# Mutating a nanobody against valine--tRNA ligase

The target is valine--tRNA ligase from rosids, possibly a single domain of it.

Target sequence: MVDVSAEVQRLSKRLSKMQKEYDGFIAQLSSPNFVEKAPEDVVRGVREKAAEAEEKITLTKNRLEFLKSNVLVSK

Starting nanobody: QVQLQESGGGLVQAGGSLRLSCAASGGTFSLNNMGWFRQAPGKEREFVAASSRILGSTYYADSVRGRFTISRDNAKNTVYLEMNSLKPEDTAVYYCAANIGTLARFVDPEGADFWGQGTQVTVSS

Computed backbone of the complex, before any changes:
């Protein structure tokens, strides 16, 4: 059984790590030097990884908002 | 239909500052990313800065980081670019852009859904 508070903490740490990795991908993709000089399949791979990471970040943010908003008060 | 209108361009001396504005109108509630690109004569249009609503973050090209600041007023559907420590290399037509998709797509000019007409920034020595 997972404590909601513990789950929020775990997701928050995961989110921070994903954002750092994502910032790295965006830095590459916004560099003309990388985009123009690297092989096309390498650039495409980074674009795909960045798109995937952005989706995961969005889902994780939505889950955190849900958990924080839906604190159950029984009794 | 989303429309983007830039303002604030002009001529400025090297080391000077300039502030660009871009107001969006028409169906703007779905916009995720708003930002700026620039195109110098004979060069490809390149990413400058973006503000992502969903990610809650701003992003900058390395060439402008620390000198340019993007900000966004969601209530006014307006994005601003404060340009400091301007260099002759910053001379370009600056375009406001926006999309409804991901930031990863937005940093490529092909991934913007909407474009402004552009405003000229000229930095003299």
């Amino acid at each position: 059984m997972v404590d909601v508070s513990a789950e929020v903490q775990r997701l928050s740490k995961r989110l921070s790590k994903m954002q750092k990795e994502y910032d790295g991908f965006i830095a590459q993709l916004s560099s003309p030097n990388f985009v123009e000089k690297a092989p096309e399949d390498v650039v495409r791979g980074v674009r795909e990884k960045a798109a995937e990471a952005e989706e995961k970040i969005t889902l994780t943010k939505n889950r955190l908002e849900f958990l924080k908003s839906n604190v159950l008060v029984s009794k | 239909q989303v429309q983007l209108q830039e303002s604030g361009g002009g001529l400025v001396q090297a080391g000077g500052s300039l502030r660009l504005s871009c107001a969006a109108s028409g169906g703007t509630f779905s916009l995720n990313n708003m930002g700026w690109f620039r195109q110098a004569p004979g060069k490809e249009r390149e990413f400058v800065a973006a503000s992502s609503r969903i990610l809650g973050s701003t992003y900058y090209a390395d060439s402008v980081r620390g000198r340019f600041t993007i900000s966004r007023d969601n209530a006014k559907n307006t994005v601003y670019l404060e340009m400091n420590s301007l260099k002759p290399e910053d001379t370009a037509v600056y375009y406001c852009a926006a999309n409804i998709g991901t930031l990863a797509r937005f940093v490529d000019p092909e991934g913007a859904d909407f474009w402004g007409q552009g405003t000229q920034v000229t930095v003299s020595s």

Every structure and binding outcome here comes from prediction, and none has been measured.

## Trial 1: Tyr59 to Val

Changing the binder's Tyr59 to Val, in CDR2, weakens predicted binding. The tyrosine rests against the target's Tyr22 and Ile26, and with valine no reliable binding arrangement emerges. A short, branched side chain probably cannot cover this hydrophobic patch as the ring does. The starting nanobody remains the working design.

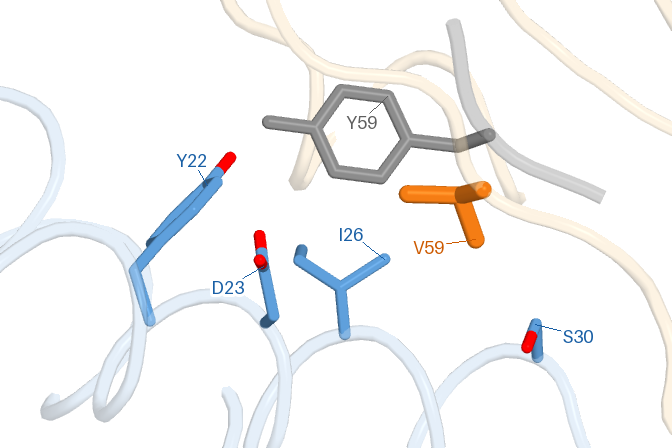
Tyr59 to Val, with the old side chain in gray, the new one in orange, and target residues Tyr22, Asp23, Ile26 and Ser30 in blue. Dashes in these pictures mark polar contacts in a single prediction; the text counts only contacts that most of the models share.

## Trial 2: Ile54 to Pro and Tyr59 to Leu

Mutating Ile54 to Pro and Tyr59 to Leu in CDR2 is predicted to be very damaging. Binder Ile54 lies against target Thr58, and its backbone hydrogen-bonds to target Lys61. The variant cannot be placed with confidence. Proline may distort the loop, or leucine may be a poor substitute for the ring. Neither is kept.

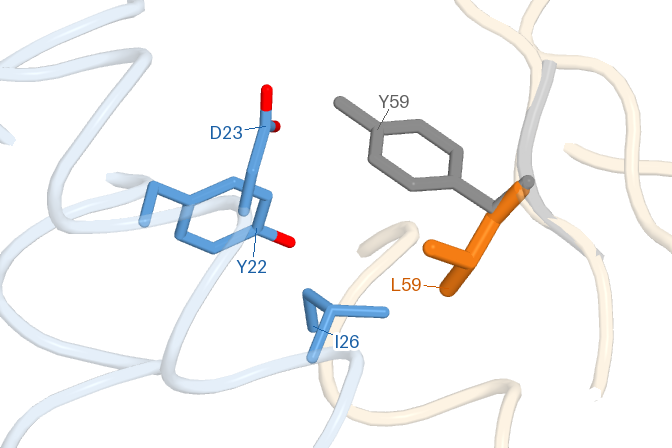
Tyr59 to Leu, overlaid on the earlier pose, near target Tyr22, Asp23 and Ile26.

## Trial 3: Leu55 to Lys and Asp108 to Ser

With Leu55 to Lys in CDR2 and Asp108 to Ser in CDR3, predicted binding is much weaker. Leu55 nestles among the target's Tyr22, Glu54 and Ile57, while Asp108 forms a salt bridge with target Arg47. The new complex is uncertain, but burying a charge or losing the bridge could each be costly. Both mutations are dropped.

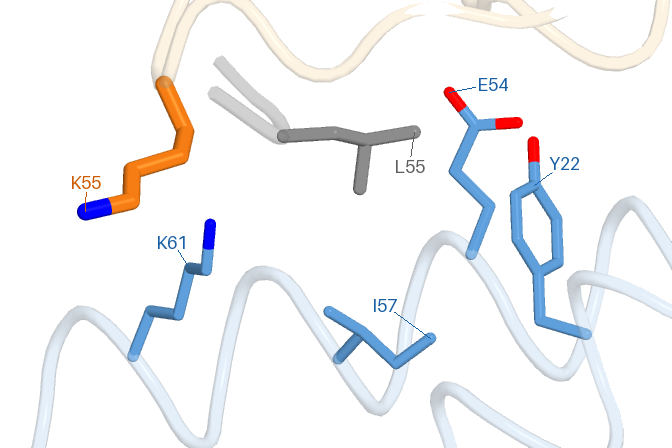
Leu55 to Lys, overlaid on the earlier pose, among target Tyr22, Glu54, Ile57 and Lys61.

## Trial 4: Asn32 to Ser and Ala104 to Gly

Asn32 to Ser in CDR1 and Ala104 to Gly in CDR3 together weaken predicted binding sharply. Asn32 only grazes target Glu54, whereas Ala104 meets target Ala50 and hydrogen-bonds to Glu54 through its backbone. Glycine removes a methyl group and adds flexibility, which may explain why no dependable pose appears. The pair is discarded.

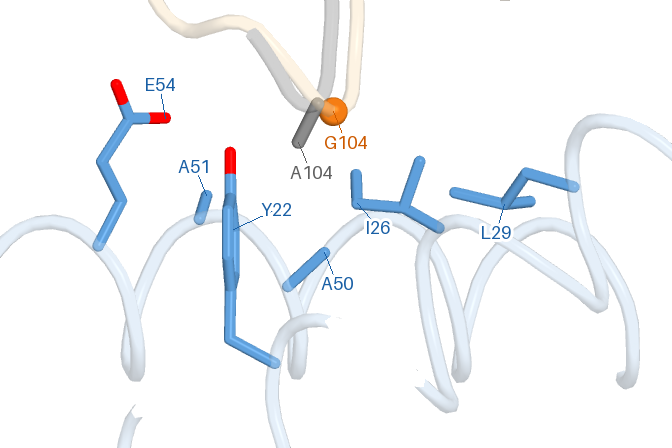
Ala104 to Gly beside target Ala50, Ala51 and Glu54.

## Trial 5: Gly56 to Ser

Gly56 to Ser, in CDR2, is predicted to be tolerated, with essentially no change in binding. Both residues just brush target Lys61. There seems to be room for a side chain here, but serine finds no new partner. The working design keeps glycine.

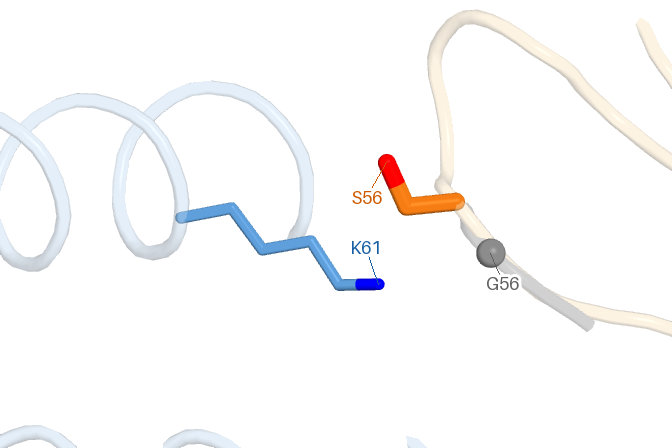
Gly56 to Ser next to target Lys61.

## Trial 6: Gly56 to Glu and Tyr59 to Glu

Combining Gly56 to Glu with Tyr59 to Glu makes predicted binding far weaker. Gly56 has little contact to lose, but Tyr59 covers target Tyr22 and Ile26, a surface unlikely to welcome a carboxylate. With no trustworthy pose and both changes made at once, their effects cannot be separated. Neither carries forward.

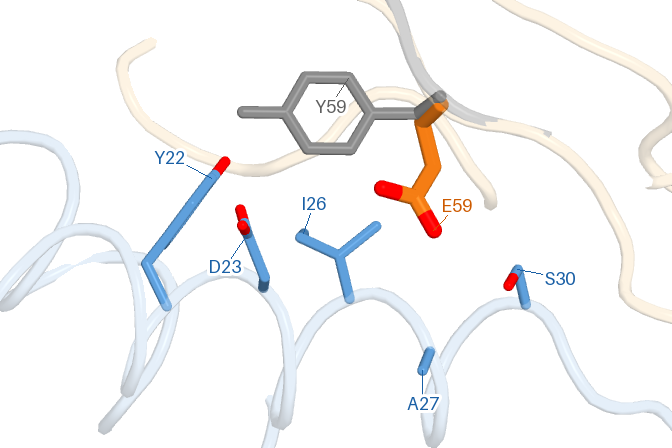
Tyr59 to Glu, superimposed on the earlier pose, near target Tyr22, Asp23 and Ile26.

## Trial 7: Thr102 to Ser and Leu103 to Ile

The CDR3 mutations Thr102 to Ser and Leu103 to Ile are predicted to be highly damaging. Thr102 leans on target Glu54, and Leu103 fits against target Tyr22 and Ile26 while its backbone bonds to Glu54. The variant's placement is unclear. Both swaps are chemically conservative, so exact shape may matter in this stretch. The original residues stay.

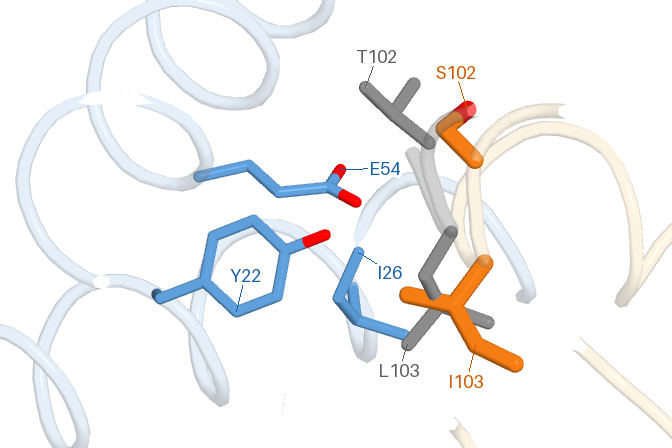
Thr102 to Ser and Leu103 to Ile with target Tyr22, Ile26 and Glu54.

## Trial 8: Ile54 to Thr

Mutating the binder's Ile54 to Thr leaves predicted binding about the same. The packing against target Thr58 and the backbone bond to target Lys61 give way to glancing contacts with those residues and target Glu54. Isoleucine therefore appears to contribute little, although it stays in the working design.

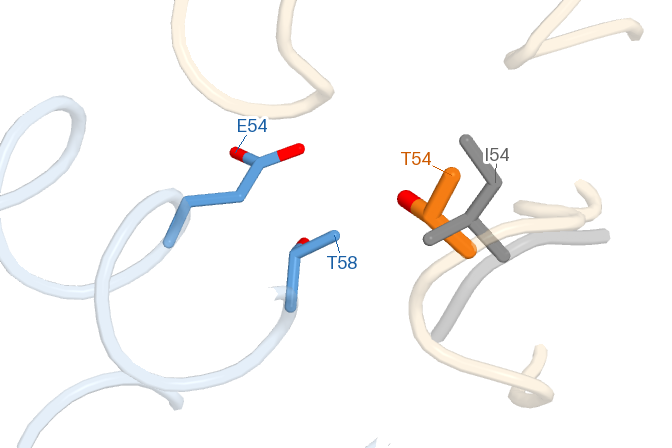
Binder Ile54 to Thr beside target Glu54 and Thr58.

## Trial 9: Leu55 to Phe and Tyr59 to Val

When Leu55 to Phe accompanies Tyr59 to Val, predicted binding is much weaker. Both original residues contact target Tyr22, and the variant has no convincing pose. Valine alone does less harm in trial 1, suggesting that phenylalanine adds to the loss, perhaps by crowding the space between target Tyr22, Glu54 and Ile57. Both are set aside.

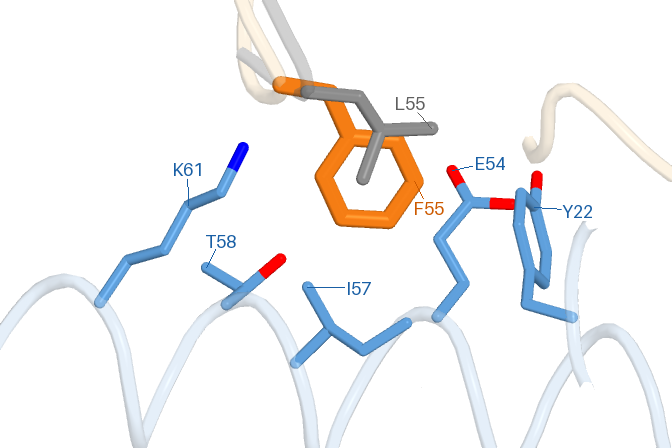
Leu55 to Phe among target Tyr22, Glu54, Ile57, Thr58 and Lys61.

## Trial 10: Tyr59 to Gly and Ala104 to Pro

Tyr59 to Gly with Ala104 to Pro is predicted to be severely damaging. Glycine removes the ring that meets target Tyr22 and Ile26. Proline lacks an amide hydrogen, so it would probably break the backbone bond to target Glu54. Either could account for the poorly defined complex, and neither is adopted.

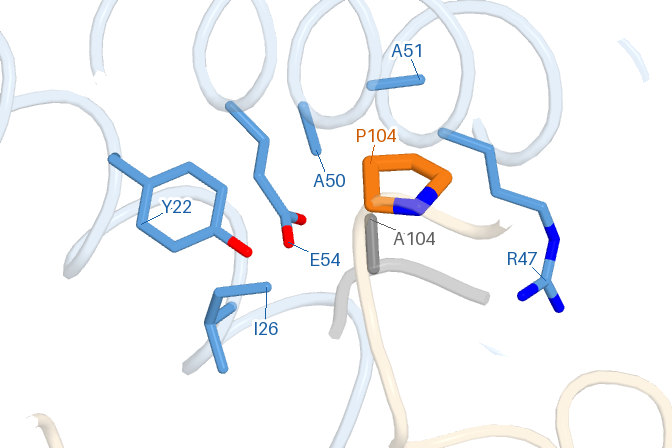
Ala104 to Pro, overlaid on the earlier pose, near target Ala50, Ala51 and Glu54.

## Trial 11: Gly56 to Arg and Ala104 to Phe

With Gly56 to Arg and Ala104 to Phe, predicted binding is much stronger. Where glycine merely skims target Lys61, the long, positive arginine reaches target Glu65 and forms a salt bridge. Phe104 keeps the backbone bond to target Glu54 and spreads from target Ala50 onto Ala51, small residues that plausibly leave room for a ring.

The binder's framework Glu44 also comes near target Glu36, a potentially repulsive pairing. This trial alone cannot divide the credit between the mutations, and both enter the working design.

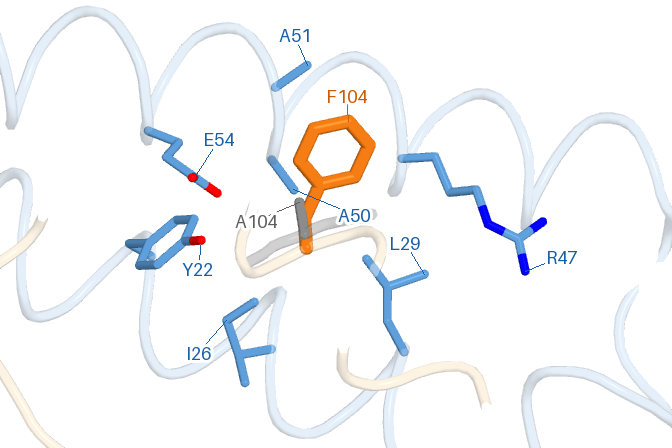
Ala104 to Phe with target Arg47, Ala50, Ala51 and Glu54.

## Trial 12: Leu55 to Pro and Phe104 to Tyr

Leu55 to Pro plus Phe104 to Tyr greatly weakens predicted binding. Leu55 supplies hydrophobic packing and a backbone bond to target Lys61, while Phe104 covers target Ala50 and Ala51. The new contacts cannot be read reliably. Proline may reshape CDR2, or the added hydroxyl may fit badly. The working design is unchanged.

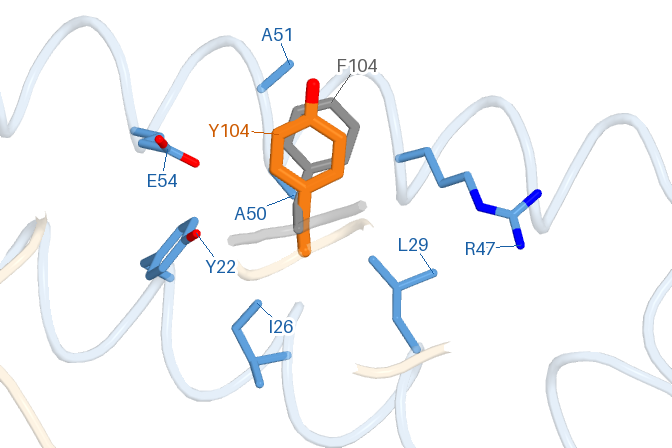
Phe104 to Tyr near target Leu29, Arg47, Ala50 and Ala51.

## Trial 13: Ile54 to Glu and Ser57 to Asn

In the binder's CDR2, Ile54 to Glu and Ser57 to Asn are predicted to be very damaging. Ile54 now only brushes target Thr58, and Ser57 lightly touches target Gln19 and Lys61. Such faint contacts do not explain why the variant lacks a credible pose. Neither mutation is retained.

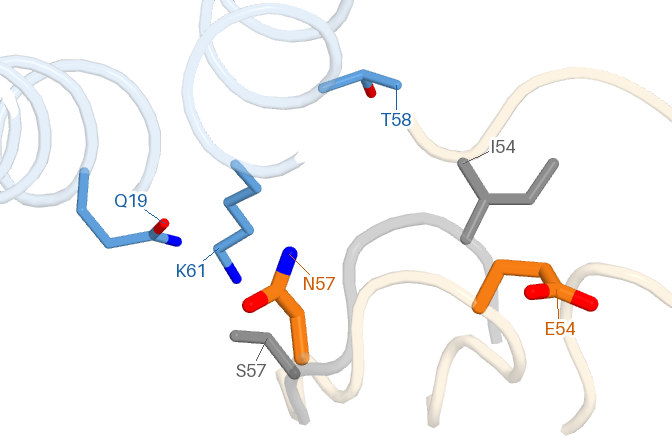
Ile54 to Glu and Ser57 to Asn, superimposed on the earlier pose, with target Gln19, Thr58 and Lys61.

## Trial 14: Ile54 to Ser and Phe104 to Ala

After Ile54 to Ser and Phe104 to Ala, predicted binding is roughly unchanged. Serine grazes target Thr58 as isoleucine does. Alanine gives up target Ala51 but keeps the contact with Ala50 and the backbone bond to Glu54. Since the ring seems dispensable, Arg56 probably supplies most of the gain in trial 11. The working design retains Ile54 and Phe104.

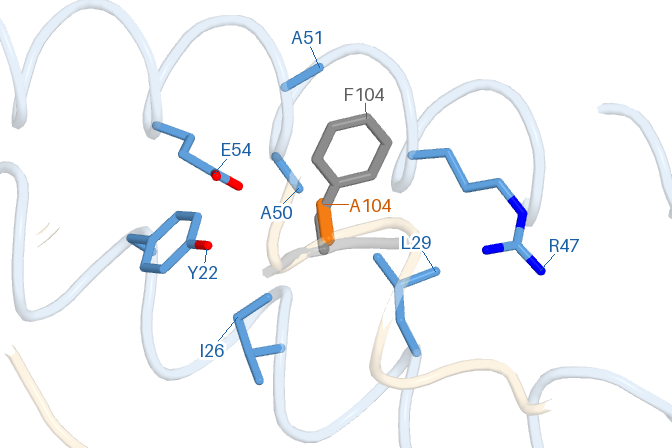
Phe104 to Ala beside target Ala50, Ala51 and Glu54.

## Trial 15: Thr102 to His and Phe104 to Trp

Thr102 to His with Phe104 to Trp is predicted to be advantageous. Histidine preserves the packing against target Glu54 and adds a hydrogen bond to it. Tryptophan keeps phenylalanine's contacts, and its broader ring also lies against target Arg47 and Glu54. The polar bond, the wider coverage or both may be responsible. Both mutations join the working design.

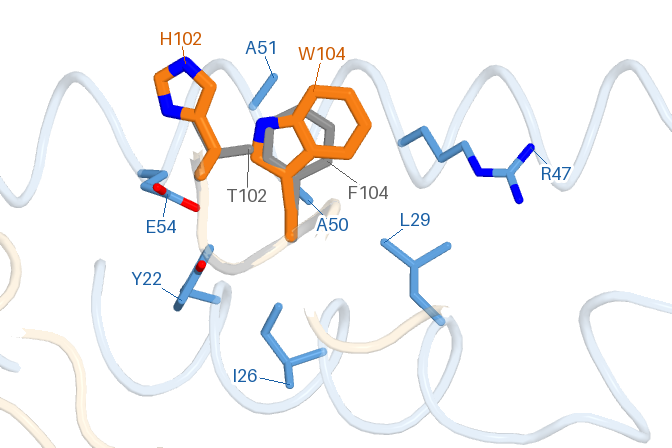
Thr102 to His and Phe104 to Trp with target Arg47, Ala50, Ala51 and Glu54.

## Trial 16: Arg56 to Lys and Val107 to Ala

Pairing Arg56 to Lys with Val107 to Ala gives far weaker predicted binding. Arg56 now hydrogen-bonds to target Asn62 as well as bridging to Glu65, and Val107 in CDR3 sits against target Ile26, Leu29 and Ser30. The variant's pose is uncertain. Lysine keeps the charge but may miss arginine's bonding geometry, while alanine may leave a gap. Both are dropped.

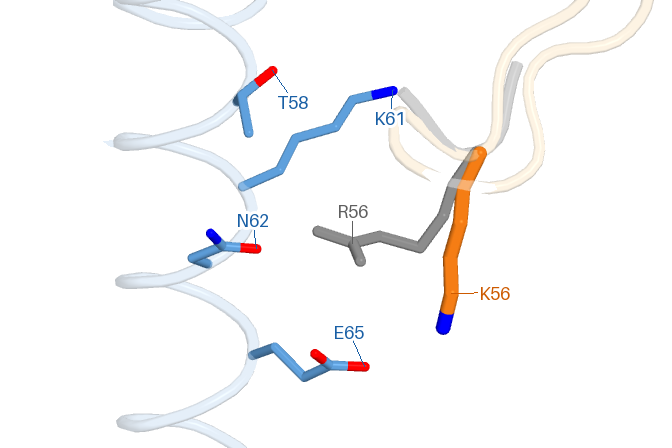
Arg56 to Lys, overlaid on the earlier pose, near target Thr58, Lys61, Asn62 and Glu65.

## Trial 17: Tyr59 to Met and Trp104 to Ile

Tyr59 to Met and Trp104 to Ile are together predicted to be highly damaging. Tyr59 at this stage rests on target Tyr22 and hydrogen-bonds to target Gln19, while Trp104 lies along the helix around target Ala50. No reliable complex emerges, which suggests that hydrophobicity alone is insufficient at one or both positions. The aromatic residues stay.

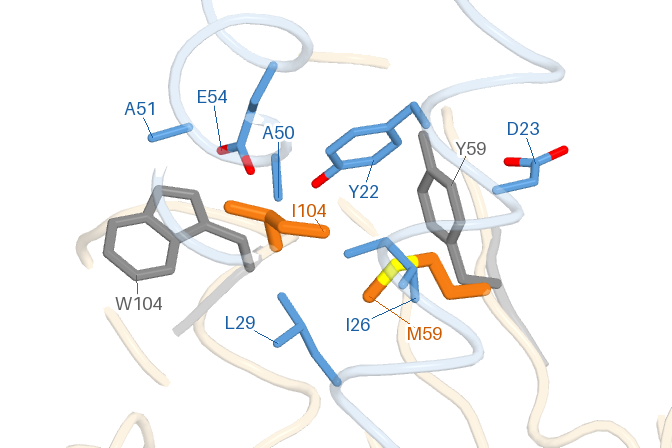
Tyr59 to Met and Trp104 to Ile, laid over the earlier pose, with target Tyr22, Ile26, Ala50 and Glu54.

## Trial 18: Leu55 to Glu and Arg56 to Tyr

With Leu55 to Glu and Arg56 to Tyr, predicted binding falls steeply. Glutamate would put a negative charge where leucine meets target Tyr22, Ile57 and the acidic Glu54, and tyrosine cannot replace the salt bridge to target Glu65. These remain possible causes, since the variant has no dependable pose. Neither is kept.

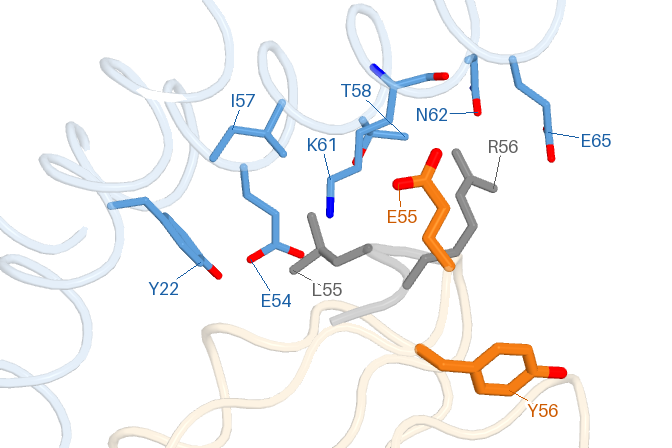
Leu55 to Glu and Arg56 to Tyr, overlaid on the earlier pose, with target Tyr22, Glu54, Ile57, Asn62 and Glu65.

## Trial 19: Asp108 to Gln

Changing Asp108 to Gln makes predicted binding stronger. Aspartate's salt bridge with target Arg47 becomes a hydrogen bond, and the longer glutamine also reaches target Leu29. The binder's Glu110 takes over the bridge to Arg47, while Trp104 trades its packing against target Glu54 for Leu29. The gain plausibly comes from covering Leu29 better while Arg47 keeps a charged partner. Gln108 is carried forward.

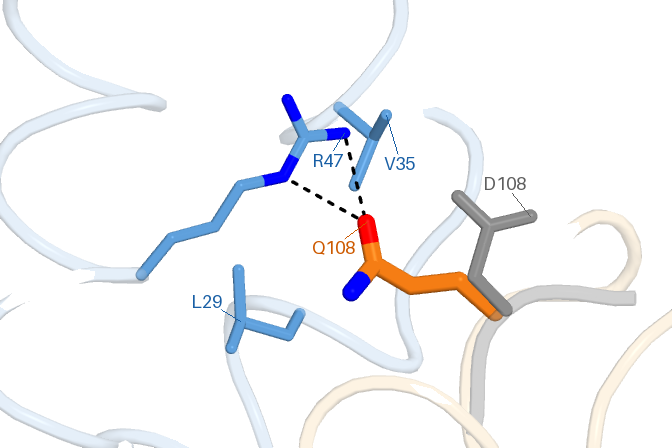
Asp108 to Gln with target Leu29, Val35 and Arg47.

## The final design

The best design overall combines Gly56 to Arg, Thr102 to His, Ala104 to Trp and Asp108 to Gln. Its predicted binding is much stronger than that of the starting nanobody, and its interface is modelled with confidence.

Final nanobody: QVQLQESGGGLVQAGGSLRLSCAASGGTFSLNNMGWFRQAPGKEREFVAASSRILRSTYYADSVRGRFTISRDNAKNTVYLEMNSLKPEDTAVYYCAANIGHLWRFVQPEGADFWGQGTQVTVSS

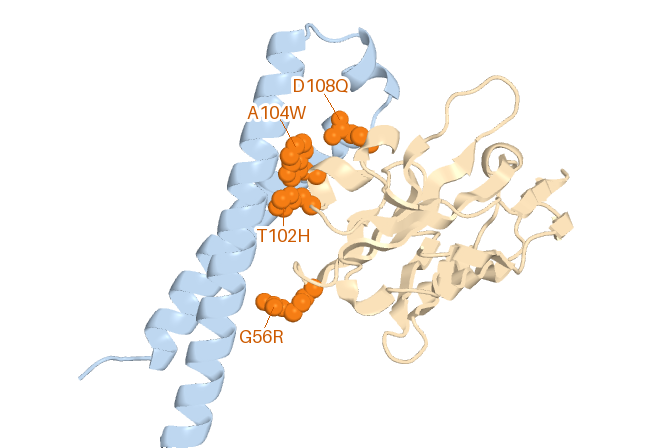
The final complex, with the target in pale blue, the binder in pale orange and the side chains that differ from the start as orange spheres.

## What this target wants from a binder

The predictions favor hydrophobic cover for the target's helices. Binder Leu55, Tyr59 and Leu103 gather around target Tyr22, Val107 covers target Ile26, Leu29 and Ser30, and framework Phe47 also meets Ser30. The backbone of Leu55 bonds to target Lys61, and those of Leu103 and Trp104 bond to target Glu54.

Around this core, they favor long polar side chains: arginine at binder position 56 for target Asn62 and Glu65, and glutamine at 108, supported by Glu110, for target Arg47. Histidine at 102 and tryptophan at 104 are favored as a pair, although alanine also serves at 104. Binder position 54 accepts small polar residues.

The predictions argue against replacing Tyr59 or Leu55, introducing proline or extra acidic residues at the contact sites of the loops, and trimming or reshaping Leu103 and Val107. Among the damaging changes, only Tyr59 to Val is tested alone, so the other cautions rest on paired mutations and are less certain.